Side-chain swaps in a minibinder for phosphoenolpyruvate guanylyltransferase

A phenylalanine projects from a helix of the target, phosphoenolpyruvate guanylyltransferase from a Chloroflexia bacterium, into a nonpolar patch bordered by arginines. A helical minibinder of 66 residues lies across it. All structures and changes in binding described here are computed predictions, not experimental observations.

Target sequence: MSERIVAVVPIRSLHQGKSRLASVLEPGARLALLRFAAGRVIAAACDSGVVETILVVSPDPATLDWAAALGPRVVPLAQPESAPGLNGAIDAGRGWALAAQVTAMLSLFADLPFLAPDDIQTIASRVESVVLGADRRANGTNALLLRLDDPGTRFRFSFGEGSLGKHLTEARRLKLDVAVHHAPGIGFDLDTPEDWADFLTLSSARALAQKSNLAACGAVVG

Starting binder: MKLYTEKELKKMTLAELFRLDEKVYQEVQKYKPNLKDPESKKKYEMFSKQEAKVYKTIEKKVDEKQ

Here is the predicted structure of the unmutated complex.
Amino acid sequence: MSERIVAVVPIRSLHQGKSRLASVLEPGARLALLRFAAGRVIAAACDSGVVETILVVSPDPATLDWAAALGPRVVPLAQPESAPGLNGAIDAGRGWALAAQVTAMLSLFADLPFLAPDDIQTIASRVESVVLGADRRANGTNALLLRLDDPGTRFRFSFGEGSLGKHLTEARRLKLDVAVHHAPGIGFDLDTPEDWADFLTLSSARALAQKSNLAACGAVVG
Amino acid sequence: MKLYTEKELKKMTLAELFRLDEKVYQEVQKYKPNLKDPESKKKYEMFSKQEAKVYKTIEKKVDEKQ
């Protein structure tokens, strides 16, 4: 009777990518950043307590090998050539989720360095059939919770430019209850030099704020 | 390659830590295929511990934002 959720984390490659960061980060540092952000997203899903399986979907065998080593709840899925691109990866994840008979899937981008377990708990607590985790510019979709009842199995993913609006239109086409969800940990994806500069700035500002709340909570053990 | 203490890592910036993490990660990958060889296994375990410390230091710096 309880909801069963699979997180679907598409990762094209951990060995190349983020070419837009080349002007501000050395190649090695970019790869380490990619691994760090992906690791944070996967750990947040694991630590949320509301996701039973983290499915890493990738066409890259080295990325799948990396994912396979992260723990028993992390399942690598080779992306079929028949389902190319980001939307193909998410479609493959849905196929897996349906075969596993889970009740919902939560797609999560791998480049969300601020994602926390609470962000996943909060988006998963929404009751709508479709919950769209907006990027901070309210243009893209960085997370998508989809309930896999009958109309939800036909939802067409349109990740990419303007995806938030496209996903809203699709939910309405299927007459699915939909909500747009905003959270800083979901909204911040790390792709451009501006994002890198903001990442550094936000780290400094939040560190000062966190120090003023020292009595509130123990540090998260990594 | 030099192994860093937790105290030394805490003094590094995020950019320095990401750079270091990649270097240590490459050492881990270099020895990973040859774990039957005792010297390679020793190196693999040594660099894996270092990479875990670097990664954890990065997490702590990022999590200070919460």
């Amino acid at each position: 009777m309880s909801e069963r959720i699979v997180a679907v984390v598409p990762i094209r490659s951990l060995h190349q990518g983020k070419s837009r960061l080349a002007s501000v980060l050395e190649p090695g540092a970019r790869l380490a950043l990619l691994r760090f952000a992906a690791g944070r997203v996967i750990a947040a899903a694991c630590d949320s307590g509301v996701v039973e399986t983290i499915l890493v979907v990738s066409p890259d065998p080295a990325t799948l090998d990396w994912a396979a080593a992260l723990g028993p709840r992390v399942v690598p899925l080779a992306q079929p050539e028949s389902a190319p691109g980001l939307n193909g990866a998410i479609d493959a994840g849905r196929g897996w989720a349906l075969a596993a008979q889970v009740t919902a899937m939560l797609s999560l981008f791998a480049d969300l360095p601020f994602l926390a377990p609470d962000d996943i708990q909060t988006i998963a607590s929404r009751v709508e059939s479709v919950v769209l985790g907006a990027d901070r510019r309210a243009n893209g979709t960085n997370a998508l919770l989809l309930r896999l009842d009958d109309p939800g199995t036909r939802f067409r993913f349109s990740f990419g430019e303007g995806s938030l609006g496209k996903h809203l239109t699709e939910a309405r086409r299927l007459k699915l209850d939909v909500a747009v969800h905003h959270a800083p940990g979901i909204g911040f994806d790390l792709d451009t030099p501006e994002d890198w500069a903001d990442f550094l700035t936000l780290s400094s500002a939040r560190a000062l704020a966190q120090k003023s709340n020292l009595a509130a909570c123990g540090a998260v053990v990594g | 390659m030099k192994l860093y203490t937790e105290k030394e890592l805490k003094k590094m910036t995020l950019a320095e830590l990401f750079r270091l993490d990649e270097k240590v990660y490459q050492e881990v990958q270099k020895y990973k295929p040859n774990l039957k060889d005792p010297e390679s296994k020793k190196k693999y375990e040594m660099f894996s511990k270092q990479e875990a410390k670097v990664y954890k230091t990065i997490e702590k710096k990022v999590d200070e934002k919460q």

That phenylalanine, the target's Phe36, initially meets binder residues Phe18, Tyr55, Ile58 and Val62. Each trial makes one or more swaps in the template, the best binder so far.

Trial 1. What comes of changing phenylalanine 18 to tyrosine and lysine 65 to serine? Result: The variant scores far below the template and cannot be placed reliably. Binder Phe18 sits among the target's Ala29, Ala32, Leu33, Phe36 and Trp196, while Lys65 rests on target Ser203. Burying a hydroxyl in that oily pocket may be costly, but either swap could be responsible.

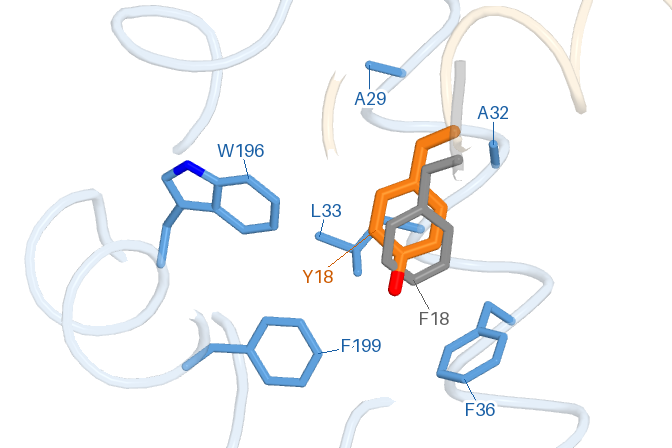
Phenylalanine 18 to tyrosine near target Leu33, Phe36 and Trp196, with the old side chain gray, the new one orange and target residues blue. The close-ups each come from a single predicted structure, whose polar contacts are dashed; the text follows the consensus of the predictions, so the two can differ.

Trial 2. How does glutamate 22 to lysine fare? Result: It scores far below the template, with no dependable placement. Glu22, on the binder's second helix, lies against target Gly28 and Leu31 and forms a salt bridge with Arg35. Lysine's positive charge probably repels that arginine.

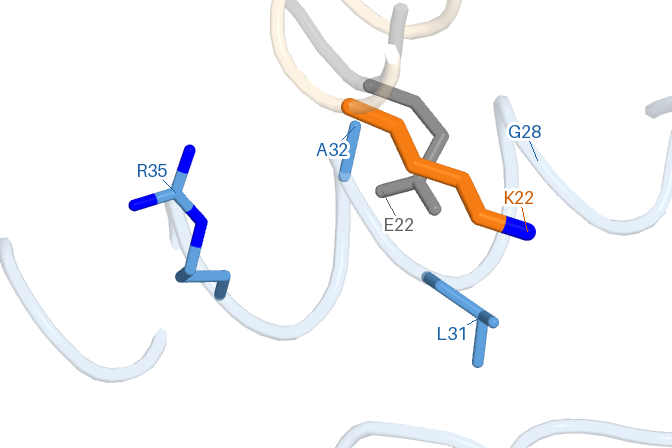
Glutamate 22 to lysine, with target Gly28, Leu31 and Arg35.

Trial 3. What does lysine 65 to alanine do? Result: The design scores about level with the template, which is retained. In the binder's tail, Lys65 leans on target Ser203, whereas alanine only grazes Ala207 and Gln210. Binder Glu64 gains contact with Gln210, and the lysine seems dispensable.

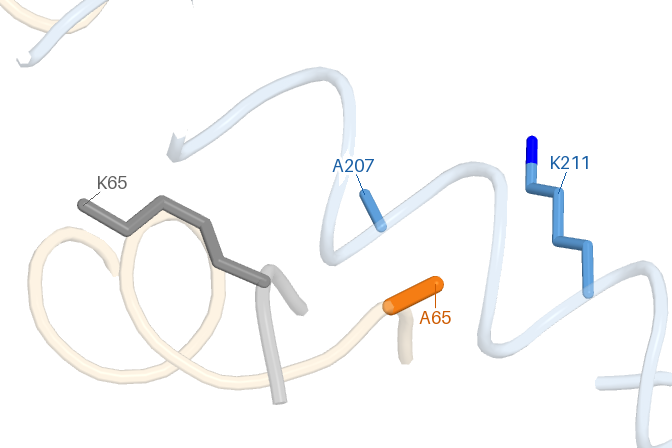
Lysine 65 to alanine near target Ala207 and Lys211, with the old binder overlaid on the new pose.

Trial 4. What about alanine 15 to serine? Result: This scores above the template and replaces it. Both side chains merely brush target Trp196 from the second helix, so the contacts do not explain the gain.

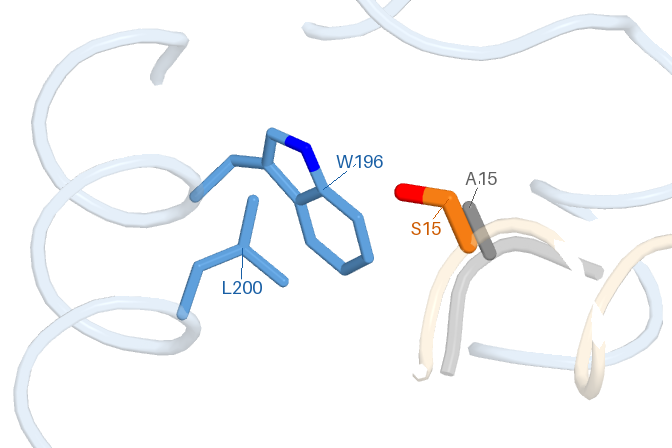
Alanine 15 to serine beside target Trp196 and Leu200.

Trial 5. What follows from leucine 14 to tryptophan? Result: The variant scores far below the template. Leu14, on the second helix, nestles against target Phe199 and Leu200. With tryptophan no convincing complex emerges, perhaps because its double ring is too bulky.

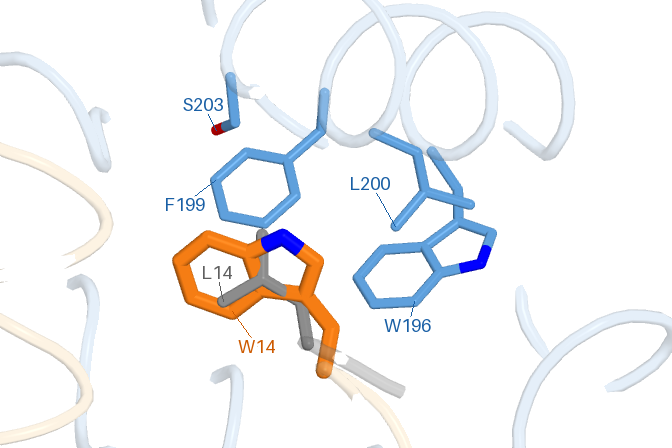
Leucine 14 to tryptophan, with target Trp196, Phe199 and Leu200.

Trial 6. How does aspartate 63 to glutamate compare? Result: It scores far below the template, and the binder's position becomes uncertain. Asp63, on the third helix, forms a salt bridge with target Arg40. Glutamate keeps the charge but is one carbon longer, suggesting that reach matters here.

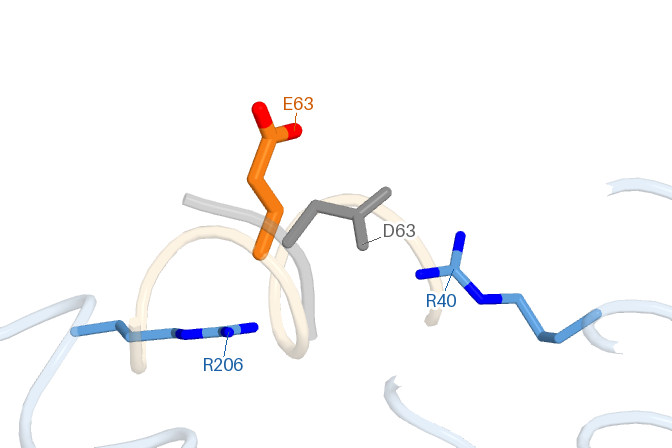
Aspartate 63 to glutamate, overlaid on the earlier pose, near target Arg40 and Arg206.

Trial 7. What is the effect of leucine 14 to phenylalanine? Result: Scoring above the template, this design takes its place. The ring keeps leucine's contacts with target Phe199 and Leu200 and also reaches Trp196. It plausibly fills this aromatic patch better than leucine, without tryptophan's bulk.

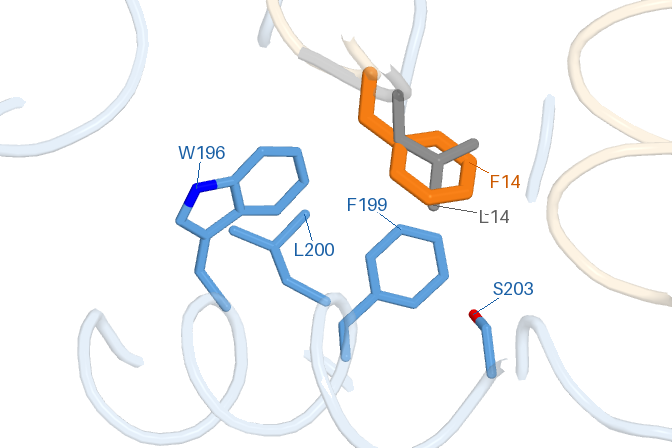
Leucine 14 to phenylalanine beside target Trp196, Phe199 and Leu200.

Trial 8. What happens with aspartate 21 to glutamine plus glutamate 22 to tyrosine? Result: The pair scores far below the template and yields no trustworthy arrangement. Both original acids pair with target Arg35, and binder Asp21 also touches Ala32 of the target. Losing their charge is a likely cause, though the swaps cannot be judged separately.

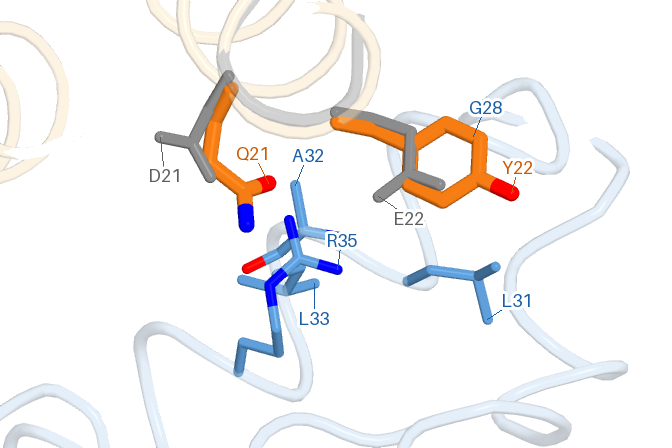
Aspartate 21 to glutamine and glutamate 22 to tyrosine, overlaid on the earlier pose, near target Ala32 and Arg35.

Trial 9. Where does glutamate 22 to asparagine land? Result: It scores far below the template. Asparagine still touches target Gly28 but loses Leu31, and the salt bridge to Arg35 becomes a hydrogen bond. In this template, a shorter, neutral side chain seems a poor substitute.

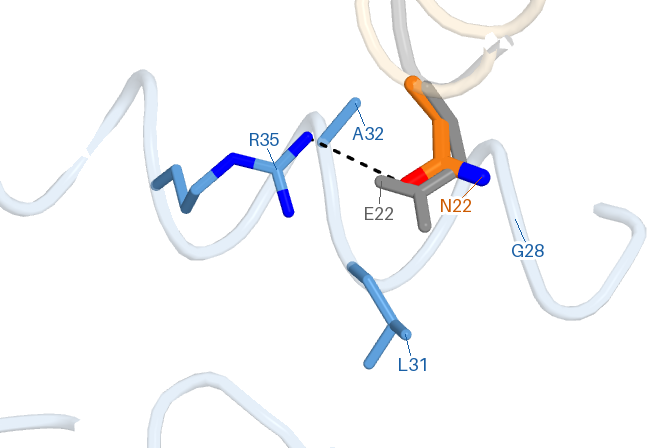
Glutamate 22 to asparagine, with target Gly28, Leu31 and Arg35.

Trial 10. How does the binder respond to phenylalanine 18 to isoleucine? Result: It scores far below the template, with no reliable fit to the target. Isoleucine is also nonpolar, but its branched shape probably cannot span the pocket from target Ala29 to Phe36 and Trp196 as the flat ring does.

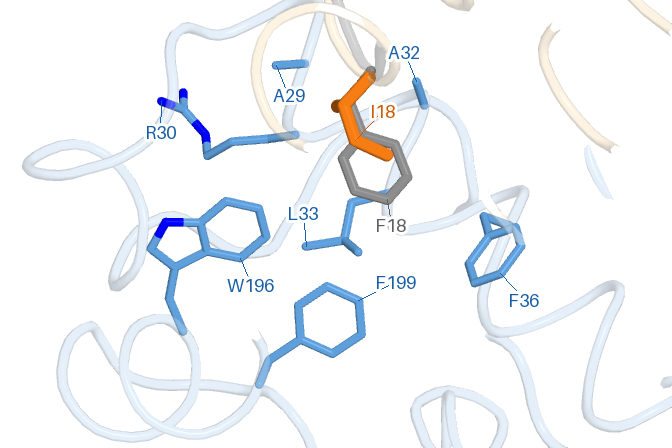
Phenylalanine 18 to isoleucine, overlaid on the earlier pose, among target Leu33, Phe36 and Trp196.

Trial 11. What does glutamate 64 to glycine bring? Result: The variant scores above the template and is carried forward. Either tail residue only skims the target around Ser203 and Ala207. Elsewhere, target Arg206 gains a salt bridge with binder Asp63 and a hydrogen bond to the backbone of binder Val62, while Phe14 reaches target Ser203. Glycine's flexible backbone may let the end of the helix settle against Arg206.

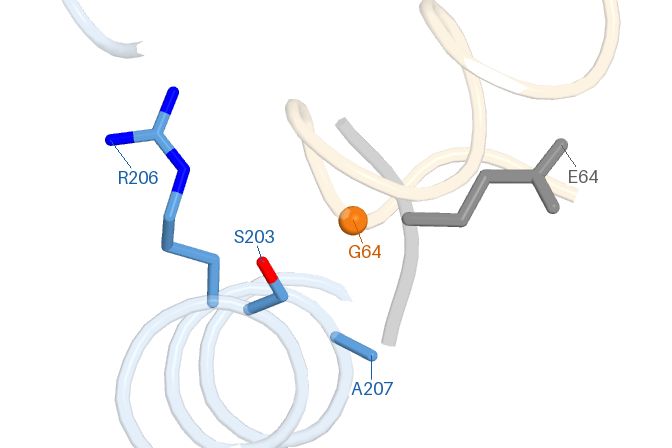
Glutamate 64 to glycine near target Ser203, Arg206 and Ala207.

Trial 12. What of phenylalanine 18 to valine with glycine 64 to isoleucine? Result: Together they score far below the template, leaving the binder's placement unresolved. Valine may underfill the pocket beside target Phe36, and isoleucine may stiffen the tail near target Arg206. Their separate effects are unknown.

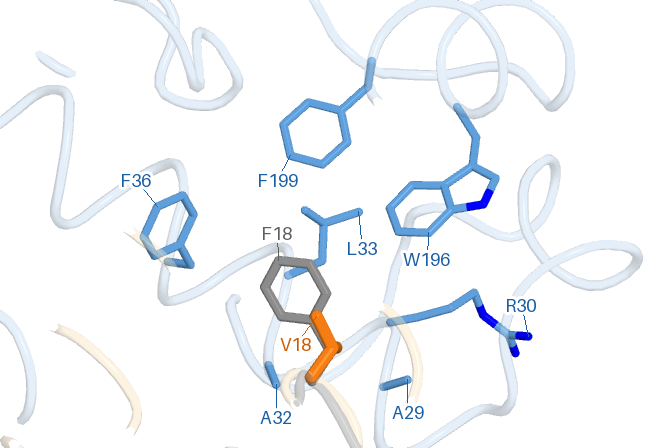
Phenylalanine 18 to valine, overlaid on the earlier pose, among target Leu33, Phe36 and Trp196.

Trial 13. How does glutamate 22 to asparagine fare with Gly64 in place? Result: Again it scores far below the template. Asparagine keeps only the contact with target Gly28, losing Leu31 and this time making no bond to Arg35, which may contribute to the drop.

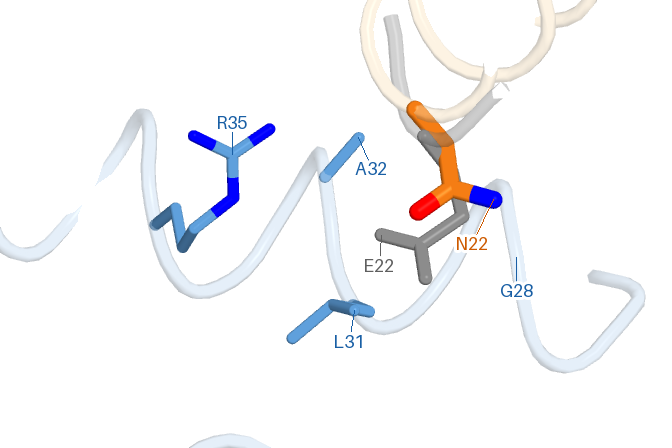
Glutamate 22 to asparagine beside target Gly28, Leu31 and Arg35.

Trial 14. What comes of isoleucine 58 to glutamate? Result: The design scores below the template. This third-helix position still contacts target Phe36, but binder Tyr55 loses its hydrogen bond to that residue's backbone, and binder Glu59 no longer rests against it. A charged group probably suits the nonpolar ring less well.

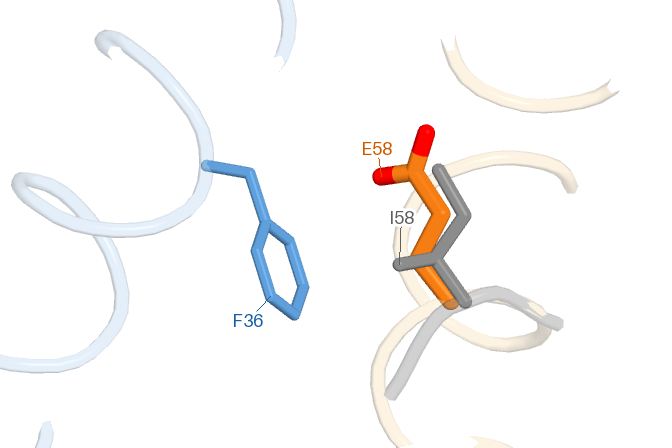
Isoleucine 58 to glutamate next to target Phe36.

Trial 15. What do arginine 19 to alanine and glutamate 51 to histidine do together? Result: They score above the template, and both are kept. Binder Arg19 had a salt bridge with target Glu26, whereas alanine just brushes Ala29. Position 51 makes no lasting target contact either way, and binder Tyr55 loses its hydrogen bond to the Phe36 backbone. These contacts do not explain the gain, and neither swap can be credited alone.

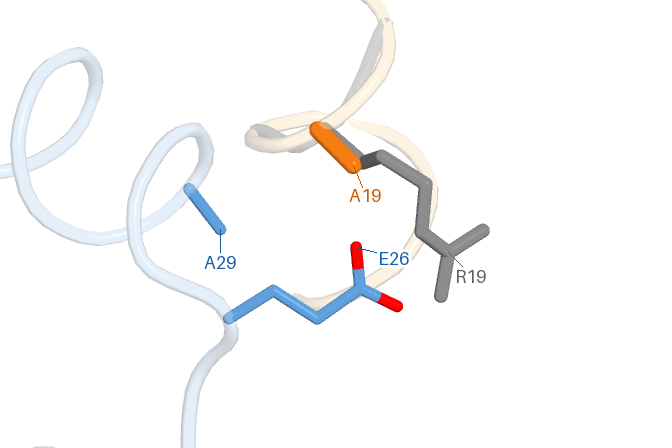
Arginine 19 to alanine, with target Glu26 and Ala29.

Trial 16. How about glutamate 22 to serine with glycine 64 to alanine? Result: This combination scores below the template. Serine hydrogen-bonds to the backbone of target Gly28 but gives up Leu31 and Arg35. Alanine sits more closely against target Arg206 and Ala207, yet binder Asp63 loses its bridge to Arg206. Either loss could matter.

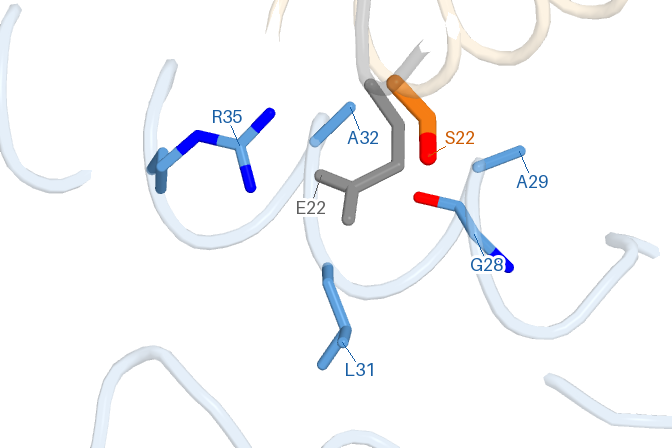
Glutamate 22 to serine near target Gly28, Leu31 and Arg35.

Trial 17. What follows from glycine 64 to lysine? Result: It scores below the template. Glycine's light contacts disappear, and binder Asp63 again loses its bridge to target Arg206. Lysine may restrict the backbone or repel that arginine.

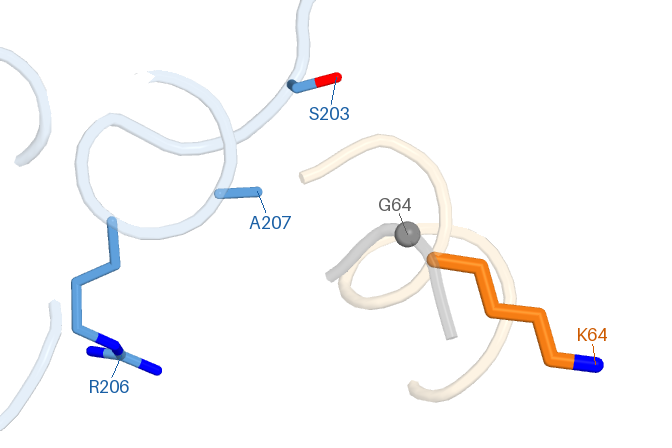
Glycine 64 to lysine beside target Ser203, Arg206 and Ala207.

Trial 18. What happens with phenylalanine 14 to leucine plus glutamate 22 to asparagine? Result: The variant scores roughly even with the template, which stays. Leucine keeps target Leu200 but loses Trp196, Phe199 and Ser203. Asparagine loses target Leu31, keeps Gly28 and trades the Arg35 salt bridge for a hydrogen bond. Earlier trials favored both replaced residues, and the contacts do not explain the tie, so those preferences may depend on the surrounding sequence.

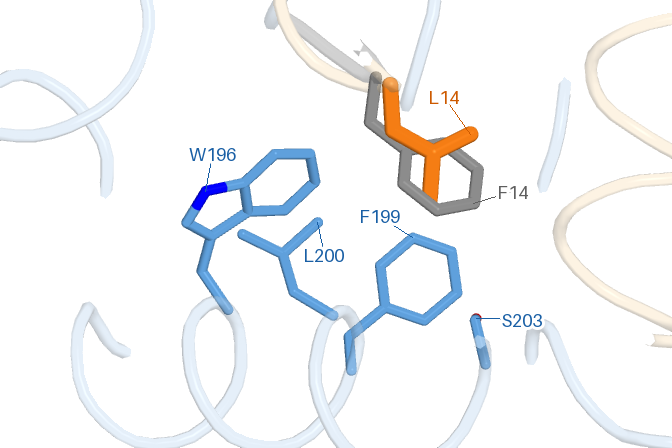
Phenylalanine 14 to leucine, with target Trp196, Phe199 and Leu200.

The best design is that of trial 15, carrying Phe14, Ser15, Ala19, His51 and Gly64. It scores far above the starting binder, and its interface is predicted with confidence.

Final binder: MKLYTEKELKKMTFSELFALDEKVYQEVQKYKPNLKDPESKKKYEMFSKQHAKVYKTIEKKVDGKQ

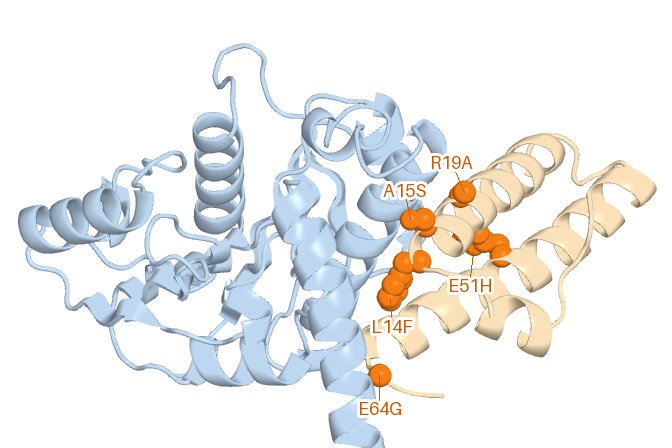
The whole final complex, with the target pale blue, the binder pale orange and side chains that differ from the start as orange spheres.

What does this target want from a binder? The predictions favor a nonpolar core: binder Phe18 in the pocket beside target Phe36, binder Phe14 against target Trp196, Phe199 and Leu200, and binder Tyr55, Ile58 and Val62 around Phe36, although Tyr55 and Val62 are never varied. At the edges they favor acids, with binder Asp21 and Glu22 facing target Arg35, and binder Asp63 between target Arg40 and Arg206, followed by a flexible Gly64.

They disfavor replacing the binder's Phe18, lengthening Asp63, and placing tryptophan at 14, glutamate at 58 or lysine at 22 or 64. Neutral replacements for Glu22 generally score below the template too, the exception being asparagine paired with leucine 14 in the final template.